Mutational variants of a nanobody against a single-stranded DNA-binding protein

The target was a single-stranded DNA-binding protein from Sphingomonadaceae.

Target sequence: MPQNIAEFRIIGRVGKVTKREKVSYVSIAANYNRRDGDEWKQETLWNNVICFSNLTGLLEAAGKGDLVHVTGRVRESQHNEGNEPTYRTELIADTFSVLAKGNGAEA

Starting nanobody, numbered sequentially rather than by an antibody scheme: QWQLVESGGGLVQAGGSLRLSCTASGFIFSRHLMGWYRQTAGNEREWVAFITDSGIPIYADSVKGRFTISRDNAKNTVYLQMNSLKPEDTAVYYCAAHDARRNRFSWGQGTPVTVSS

Modelled complex:
């Protein structure tokens, strides 16, 4: 039985991939349609996803514009920038899959 | 072990409709993202639509507004309602089940769809 849950899921398009030695960061755009008065508006929601080394190979197959399915856990982490701690909500990928390749030249 | 069986393909005139079905076994259907791809000869498989385990559909731009994906978890079945069909929709349509933990798809055998002008 589940005890507690702190999860996220994103199906969206890859923006920027930033690679480091043991971690990579992937920005993912997901569109959200909301009603605004008599019309529908589309908003683009950007989120940065943290991928540790177990997923690094999967990220090498991912390119800008690709449709991806990412699931994982949500946490708050303390970071020391300068002399003071800061706290940021982090999205840490547990799974990362390319569902469809982007077609940037023809899109 | 994972098995997907498509049905409902055939020959239809442009502007017509078809409903594809895919029955799944060998895994917990209700927990998996399901989808449809299609393939023409000499080309890579093309994504058509996905539906999440919670029922949220996602469509390729080329079919948005014309195709509807749905699922019936009690019957382990995913559907693709294809309306306003065009000759460009002619392809073999494949049901797909996404195994996110293994980063791979399981595929059915495909059901051919031909849209005549």
């Amino acid at each position: 039985m589940p005890q507690n849950i702190a999860e996220f899921r994103i199906i969206g398009r890859v923006g920027k991939v930033t690679k480091r030695e043991k971690v990579s960061y992937v920005s993912i755009a997901a569109n959200y349609n909301r009603r605004d008065g008599d019309e529908w508006k589309q908003e683009t929601l950007w989120n940065n996803v943290i991928c540790f080394s177990n997923l690094t190979g999967l990220l090498e197959a991912a390119g800008k514009g690709d449709l991806v399915h990412v699931t994982g856990r949500v946490r708050e982490s303390q970071h020391n920038e300068g002399n003071e701690p800061t706290y940021r909500t982090e999205l840490i990928a547990d799974t990362f899959s390319v569902l469809a390749k982007g077609n940037g030249a023809e899109a | 072990q994972w098995q997907l069986v498509e049905s409902g393909g055939g020959l239809v005139q442009a502007g017509g409709s078809l409903r594809l079905s895919c029955t799944a076994s060998g895994f917990i259907f209700s927990r998996h993202l399901m989808g449809w791809y299609r393939q023409t000869a000499g080309n890579e498989r093309e994504w058509v639509a996905f539906i999440t385990d919670s029922g949220i559909p996602i469509y390729a731009d080329s079919v948005k507004g014309r195709f509807t994906i749905s699922r019936d978890n009690a019957k382990n079945t995913v559907y693709l309602q294809m309306n306003s069909l065009k000759p460009e929709d002619t392809a073999v349509y494949y049901c797909a089940a996404h195994d996110a933990r293994r980063n791979r798809f399981s595929w059915g055998q495909g059901t051919p769809v031909t849209v005549s002008s």

All structures and outcomes described here were predicted by models, and none was checked by experiment.

Trial 1 mutated the starting binder, the initial reference, in CDR3: alanine 100 to aspartate and phenylalanine 105 to tyrosine. Predicted binding was weaker. Binder Ala100 had lightly touched target His69, Thr95 and Ser97, and Phe105 had packed against target Leu99, but the variant could not be placed reliably. Either a charge or a hydroxyl may have been costly to bury against these target strands.

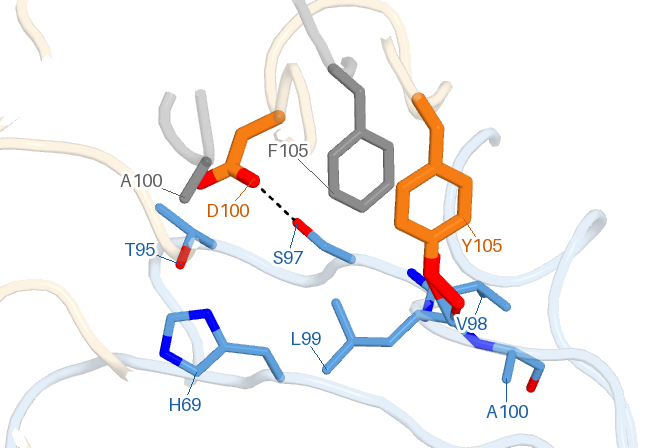
Alanine 100 to aspartate and phenylalanine 105 to tyrosine, with old side chains in gray, new ones in orange and target residues, including His69, Ser97 and Leu99, in blue. Dashes in these pictures mark polar contacts in a single prediction; the description keeps to bonds found in a majority of the models.

Trial 2 changed serine 54 to glutamate in CDR2, and the ranking was essentially unchanged. Neither side chain made a lasting contact with the target, so the added charge had no evident partner. The mutation was not retained.

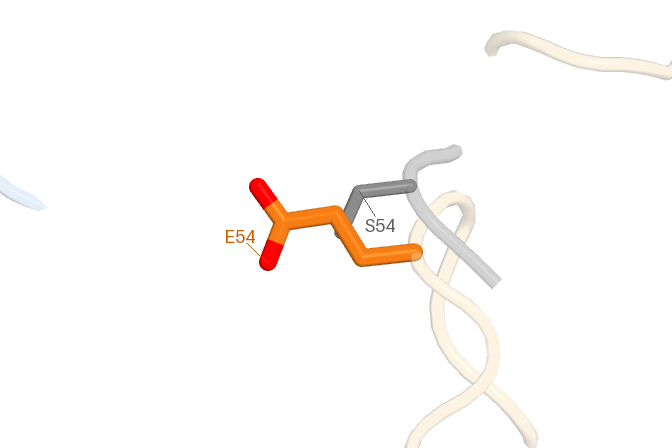
Serine 54 to glutamate, with no target residue near enough to be drawn.

Trial 3 combined isoleucine 58 to valine in CDR2 with arginine 101 to methionine in CDR3. The variant ranked below the reference. Ile58 had rested against target Ile11, whereas Arg101 had no consistent partner, and the new complex was too uncertain to interpret. Shortening residue 58 may have removed useful hydrophobic packing, although the two mutations were not separated.

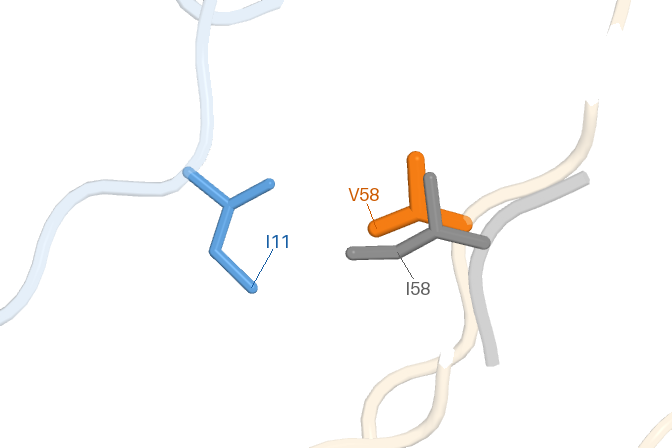
Isoleucine 58 to valine beside target Ile11.

In trial 4, phenylalanine 50 to threonine and serine 54 to glutamate, both in CDR2, strengthened predicted binding, and the variant became the reference. Phe50 had packed against target Leu99, which Thr50 only grazed, while the previously unengaged position 54 now formed a salt bridge with target Arg9. Because Glu54 alone had made no difference, the change at position 50 appeared necessary. Removing the bulky ring may have let the loop settle within reach of the arginine.

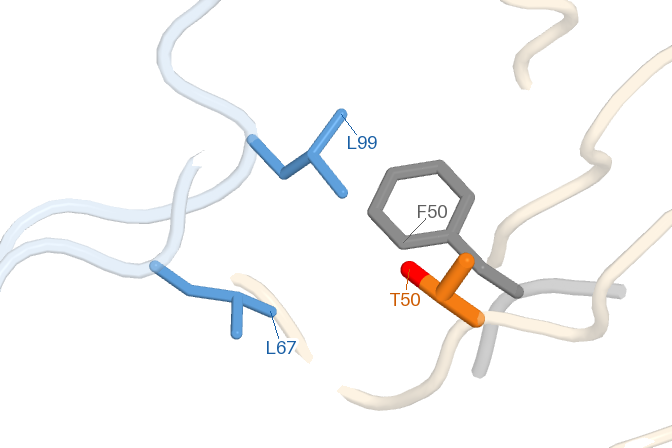
Phenylalanine 50 to threonine near target Leu67 and Leu99.

Trial 5, leucine 33 to phenylalanine in CDR1, ranked lower. The ring kept the leucine's contact with target His69 and also reached target Leu99. Meanwhile, target Ser97 lost its hydrogen bond to binder His98 and gained one to the backbone of binder Ala100. The larger residue may have displaced CDR3 at a cost that the extra packing did not repay.

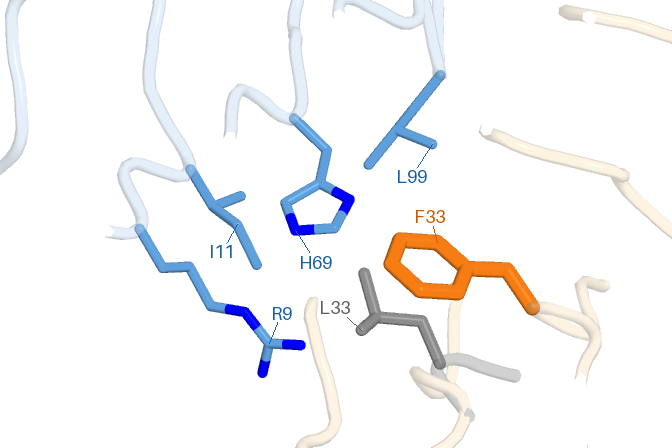
Leucine 33 to phenylalanine among target Arg9, Ile11, His69 and Leu99.

Trial 6 changed histidine 98 to tyrosine in CDR3, which weakened predicted binding. His98 had lain against target His69, Ser97 and Leu99 and hydrogen-bonded to the serine. No dependable arrangement emerged with tyrosine, possibly because its longer, rigid side chain did not fit among these residues.

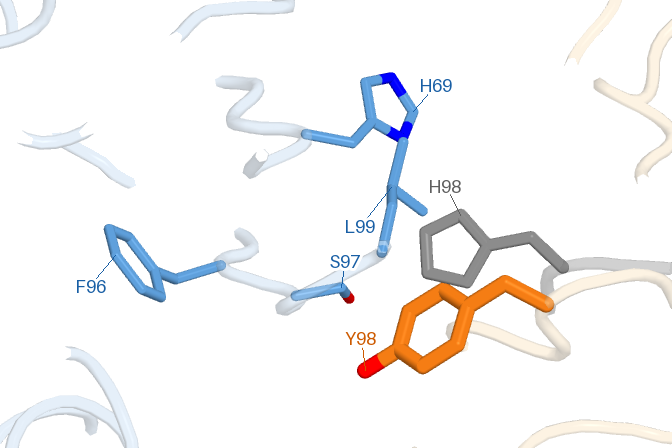
Histidine 98 to tyrosine, overlaid on the earlier design's pose, with target His69, Ser97 and Leu99.

With asparagine 103 to isoleucine, also in CDR3, trial 7 fell below the reference. Asn103 had contacted target Leu58, in a helix, and target Ser97, with which it formed a hydrogen bond. The variant's position on the target was uncertain. An isoleucine side chain cannot hydrogen-bond and branches close to the backbone, and either property could have mattered.

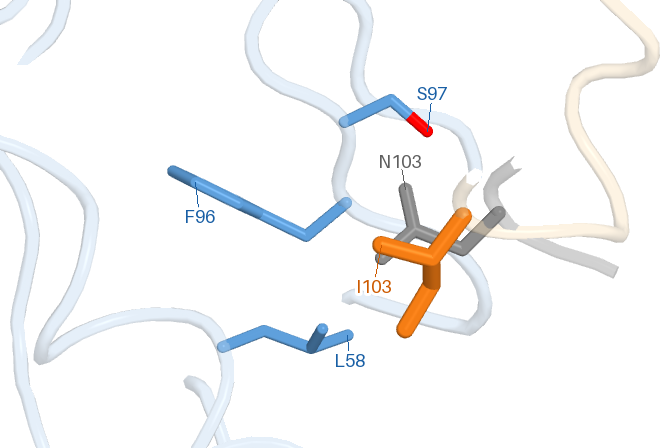
Asparagine 103 to isoleucine, overlaid on the earlier design's pose, with target Leu58, Phe96 and Ser97.

Trial 8 introduced threonine 50 to isoleucine and aspartate 53 to glutamate in CDR2. It ranked higher, and both mutations passed into the reference. Ile50 lightly touched target Leu67 as well as Leu99, and Glu53 preserved the aspartate's salt bridge to target Arg9. Elsewhere, binder Asn103 gained a hydrogen bond to the backbone of target Phe96, while binder Leu33 no longer packed against target His69. Isoleucine plausibly suited the two leucines, and the longer acid may have eased the approach to the arginine, but neither could be credited alone.

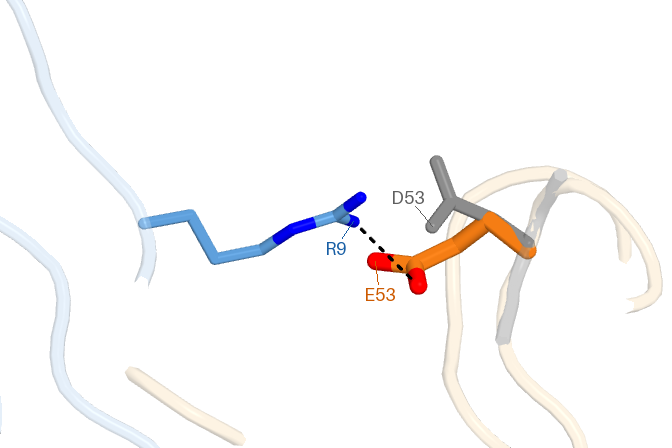
Aspartate 53 to glutamate beside target Arg9.

Trial 9 paired leucine 33 to isoleucine with alanine 100 to valine, and predicted binding declined. Both binder positions went from marginal contact to packing against target His69, and the Val100 backbone hydrogen-bonded to target Ser97. However, binder His98 lost its own packing against His69, and Asn103 lost its bond to target Phe96. The branched side chains may have crowded out more useful interactions.

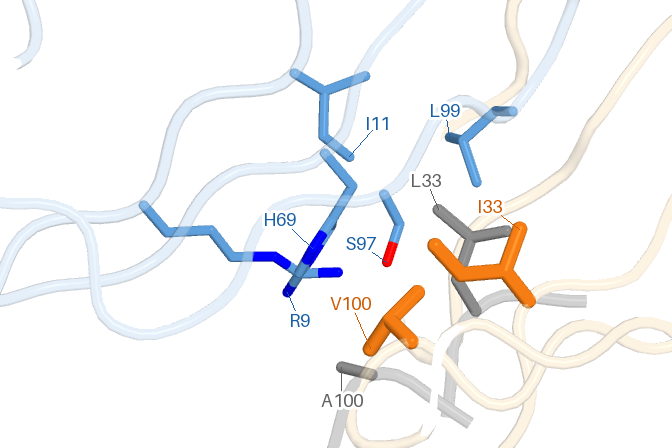
Leucine 33 to isoleucine and alanine 100 to valine near target His69, Ser97 and Leu99.

Trial 10 changed glutamate 53 to aspartate and asparagine 103 to proline. This variant ranked far lower. Asp53 still paired with target Arg9, but Pro103 only brushed target Ser97, giving up the asparagine's packing against target Leu58 and Phe96 and its hydrogen bonds to Phe96 and Ser97. Binder His98 also stopped packing against Ser97. Proline, which restricts the backbone and donates no hydrogen bond, was the likelier cause, although the shorter acid may have contributed.

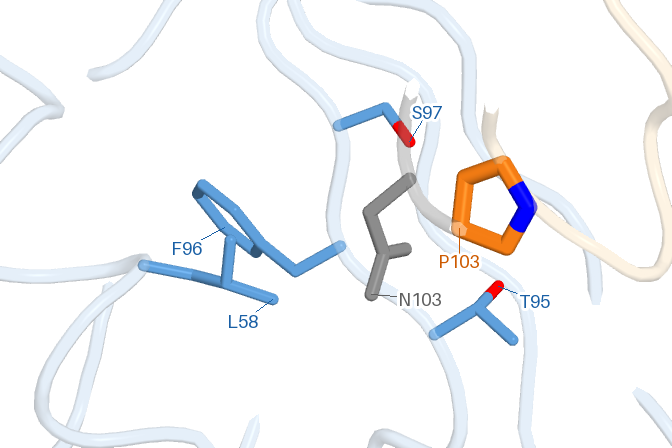
Asparagine 103 to proline with target Leu58, Thr95, Phe96 and Ser97.

In trial 11, glutamate 53 to lysine gave weaker predicted binding. A positive charge now sat close to target Arg9 where there had been a salt bridge. As this was the only mutation, the result supported a preference for an acid at this position.

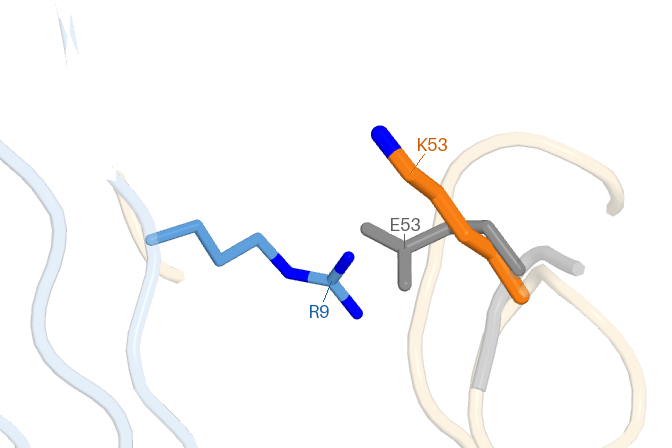
Glutamate 53 to lysine beside target Arg9.

Trial 12 carried isoleucine 58 to phenylalanine and, in CDR3, arginine 104 to asparagine. It ranked about level with the reference, which was kept. Ile58 had only skimmed target Ile11 and Leu67, whereas Phe58 packed against Ile11. Residue 104 remained at the fringe of target Ser97. Closer contact with Ile11 apparently added little, unless the two mutations offset each other.

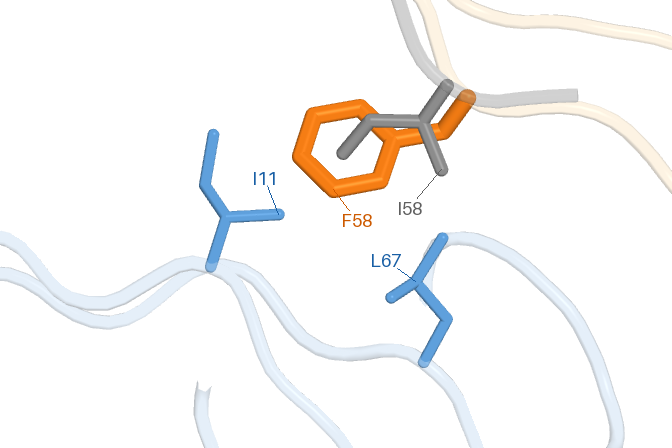
Isoleucine 58 to phenylalanine near target Ile11 and Leu67.

Trial 13 changed isoleucine 50 to glycine and arginine 104 to tyrosine. Predicted binding was much weaker. Position 50 lost its light contacts with target Leu67 and Leu99, position 104 no longer reached target Ser97, and binder Asn103 lost its bond to target Phe96. These modest changes did not fully explain so large a drop. Glycine may have left a cavity or loosened the binder's strand, but its effect was not isolated.

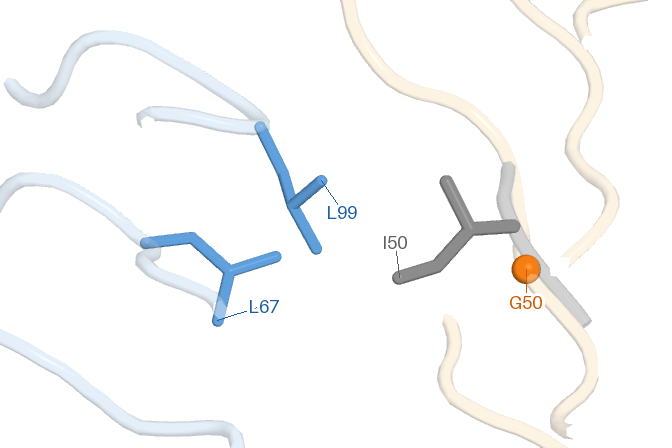
Isoleucine 50 to glycine near target Leu67 and Leu99.

Glutamate 53 to serine and glutamate 54 to aspartate, made together in trial 14, ranked far below the reference. Both glutamates had formed salt bridges with target Arg9. Asp54 maintained its bridge, but Ser53 made no stable contact, and the bond from binder Asn103 to target Phe96 was again lost. A single short acid may have been insufficient to hold the binder in the same orientation.

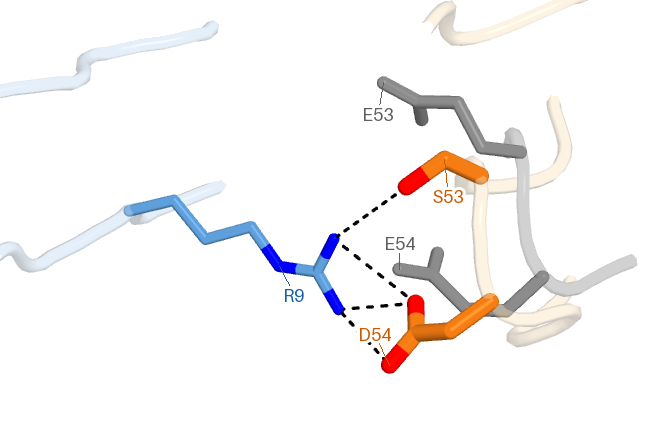
Glutamate 53 to serine and glutamate 54 to aspartate beside target Arg9.

Trial 15 changed histidine 98 to leucine. Predicted binding was stronger, and this variant replaced the reference. Leu98 kept the packing against target His69 and Leu99 but gave up the histidine's packing and hydrogen bond with target Ser97. Taken with the tyrosine result, this suggested that a moderately sized nonpolar side chain fitted the site and that the hydrogen bond was dispensable.

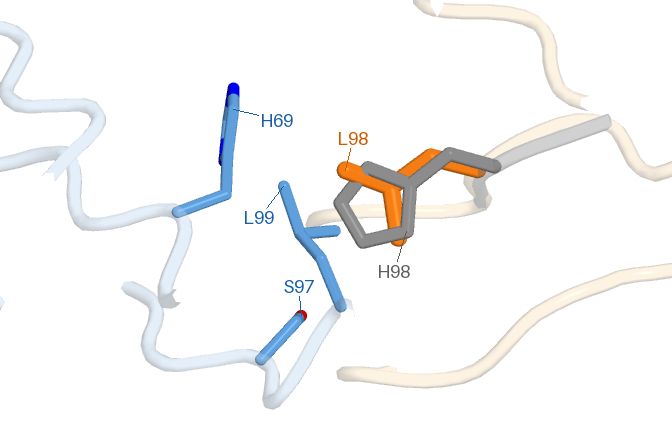
Histidine 98 to leucine with target His69, Ser97 and Leu99.

Trial 16, isoleucine 58 to tyrosine with asparagine 103 to aspartate, ranked lower. Tyr58 packed against target Ile11, which the isoleucine had only grazed. Asp103 kept the asparagine's contacts with target Leu58 and Phe96, including the backbone hydrogen bond, and added target Thr95, but binder Leu98 lost its packing against target Leu99. That loss, or the cost of partly burying a charge, may have been responsible, although a role for the tyrosine could not be excluded.

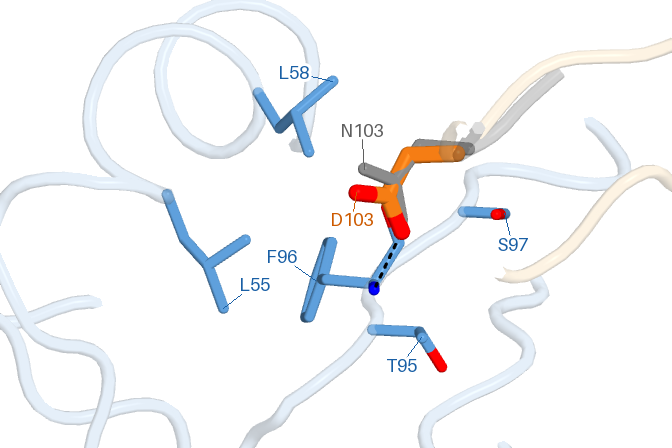
Asparagine 103 to aspartate with target Leu58, Thr95, Phe96 and Ser97.

The best design overall was that of trial 15, which differed from the start by phenylalanine 50 to isoleucine, aspartate 53 to glutamate, serine 54 to glutamate and histidine 98 to leucine. It ranked far above the starting nanobody, and its interface was predicted with moderate confidence.

Final sequence: QWQLVESGGGLVQAGGSLRLSCTASGFIFSRHLMGWYRQTAGNEREWVAIITEEGIPIYADSVKGRFTISRDNAKNTVYLQMNSLKPEDTAVYYCAALDARRNRFSWGQGTPVTVSS

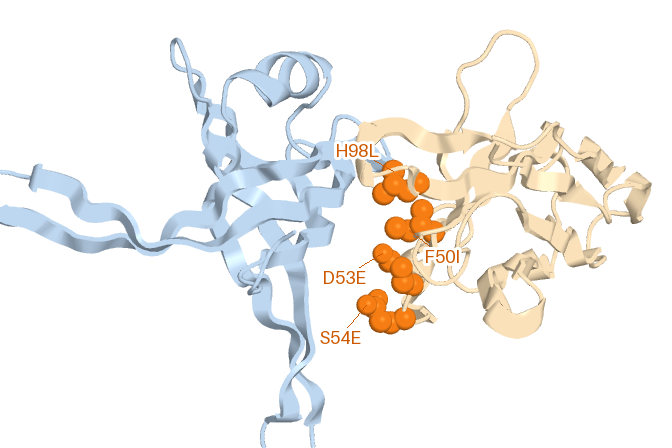
The whole final complex, with the target in pale blue, the binder in pale orange and the side chains that differ from the start as orange spheres.

The predictions favored a binder that covered the target's largely hydrophobic strand surface and placed acids beside target Arg9. In CDR3, Leu98 packed against target His69 and Leu99, and Phe105 against Leu99. In the framework, Trp47 rested on target Leu67 and Ala100, and Tyr37 hydrogen-bonded to the backbone of target Leu99, although neither was varied. The preferred CDR2 combined glutamates at positions 53 and 54 with a medium-sized side chain, such as isoleucine, at position 50. At position 103, the preference was for a neutral, polar asparagine that could lie against target Leu58 and bond to the backbone of target Phe96.

The predictions argued against a positive charge at binder position 53, large aromatic rings at positions 33 and 98, and a nonpolar residue at position 103. Less directly, because the evidence came from paired mutations, they also disfavored glycine at 50, serine at 53, and proline or aspartate at 103. Added packing against target Ile11 or His69 was not in itself a sign of stronger predicted binding, particularly when it disturbed the existing contacts of CDR3.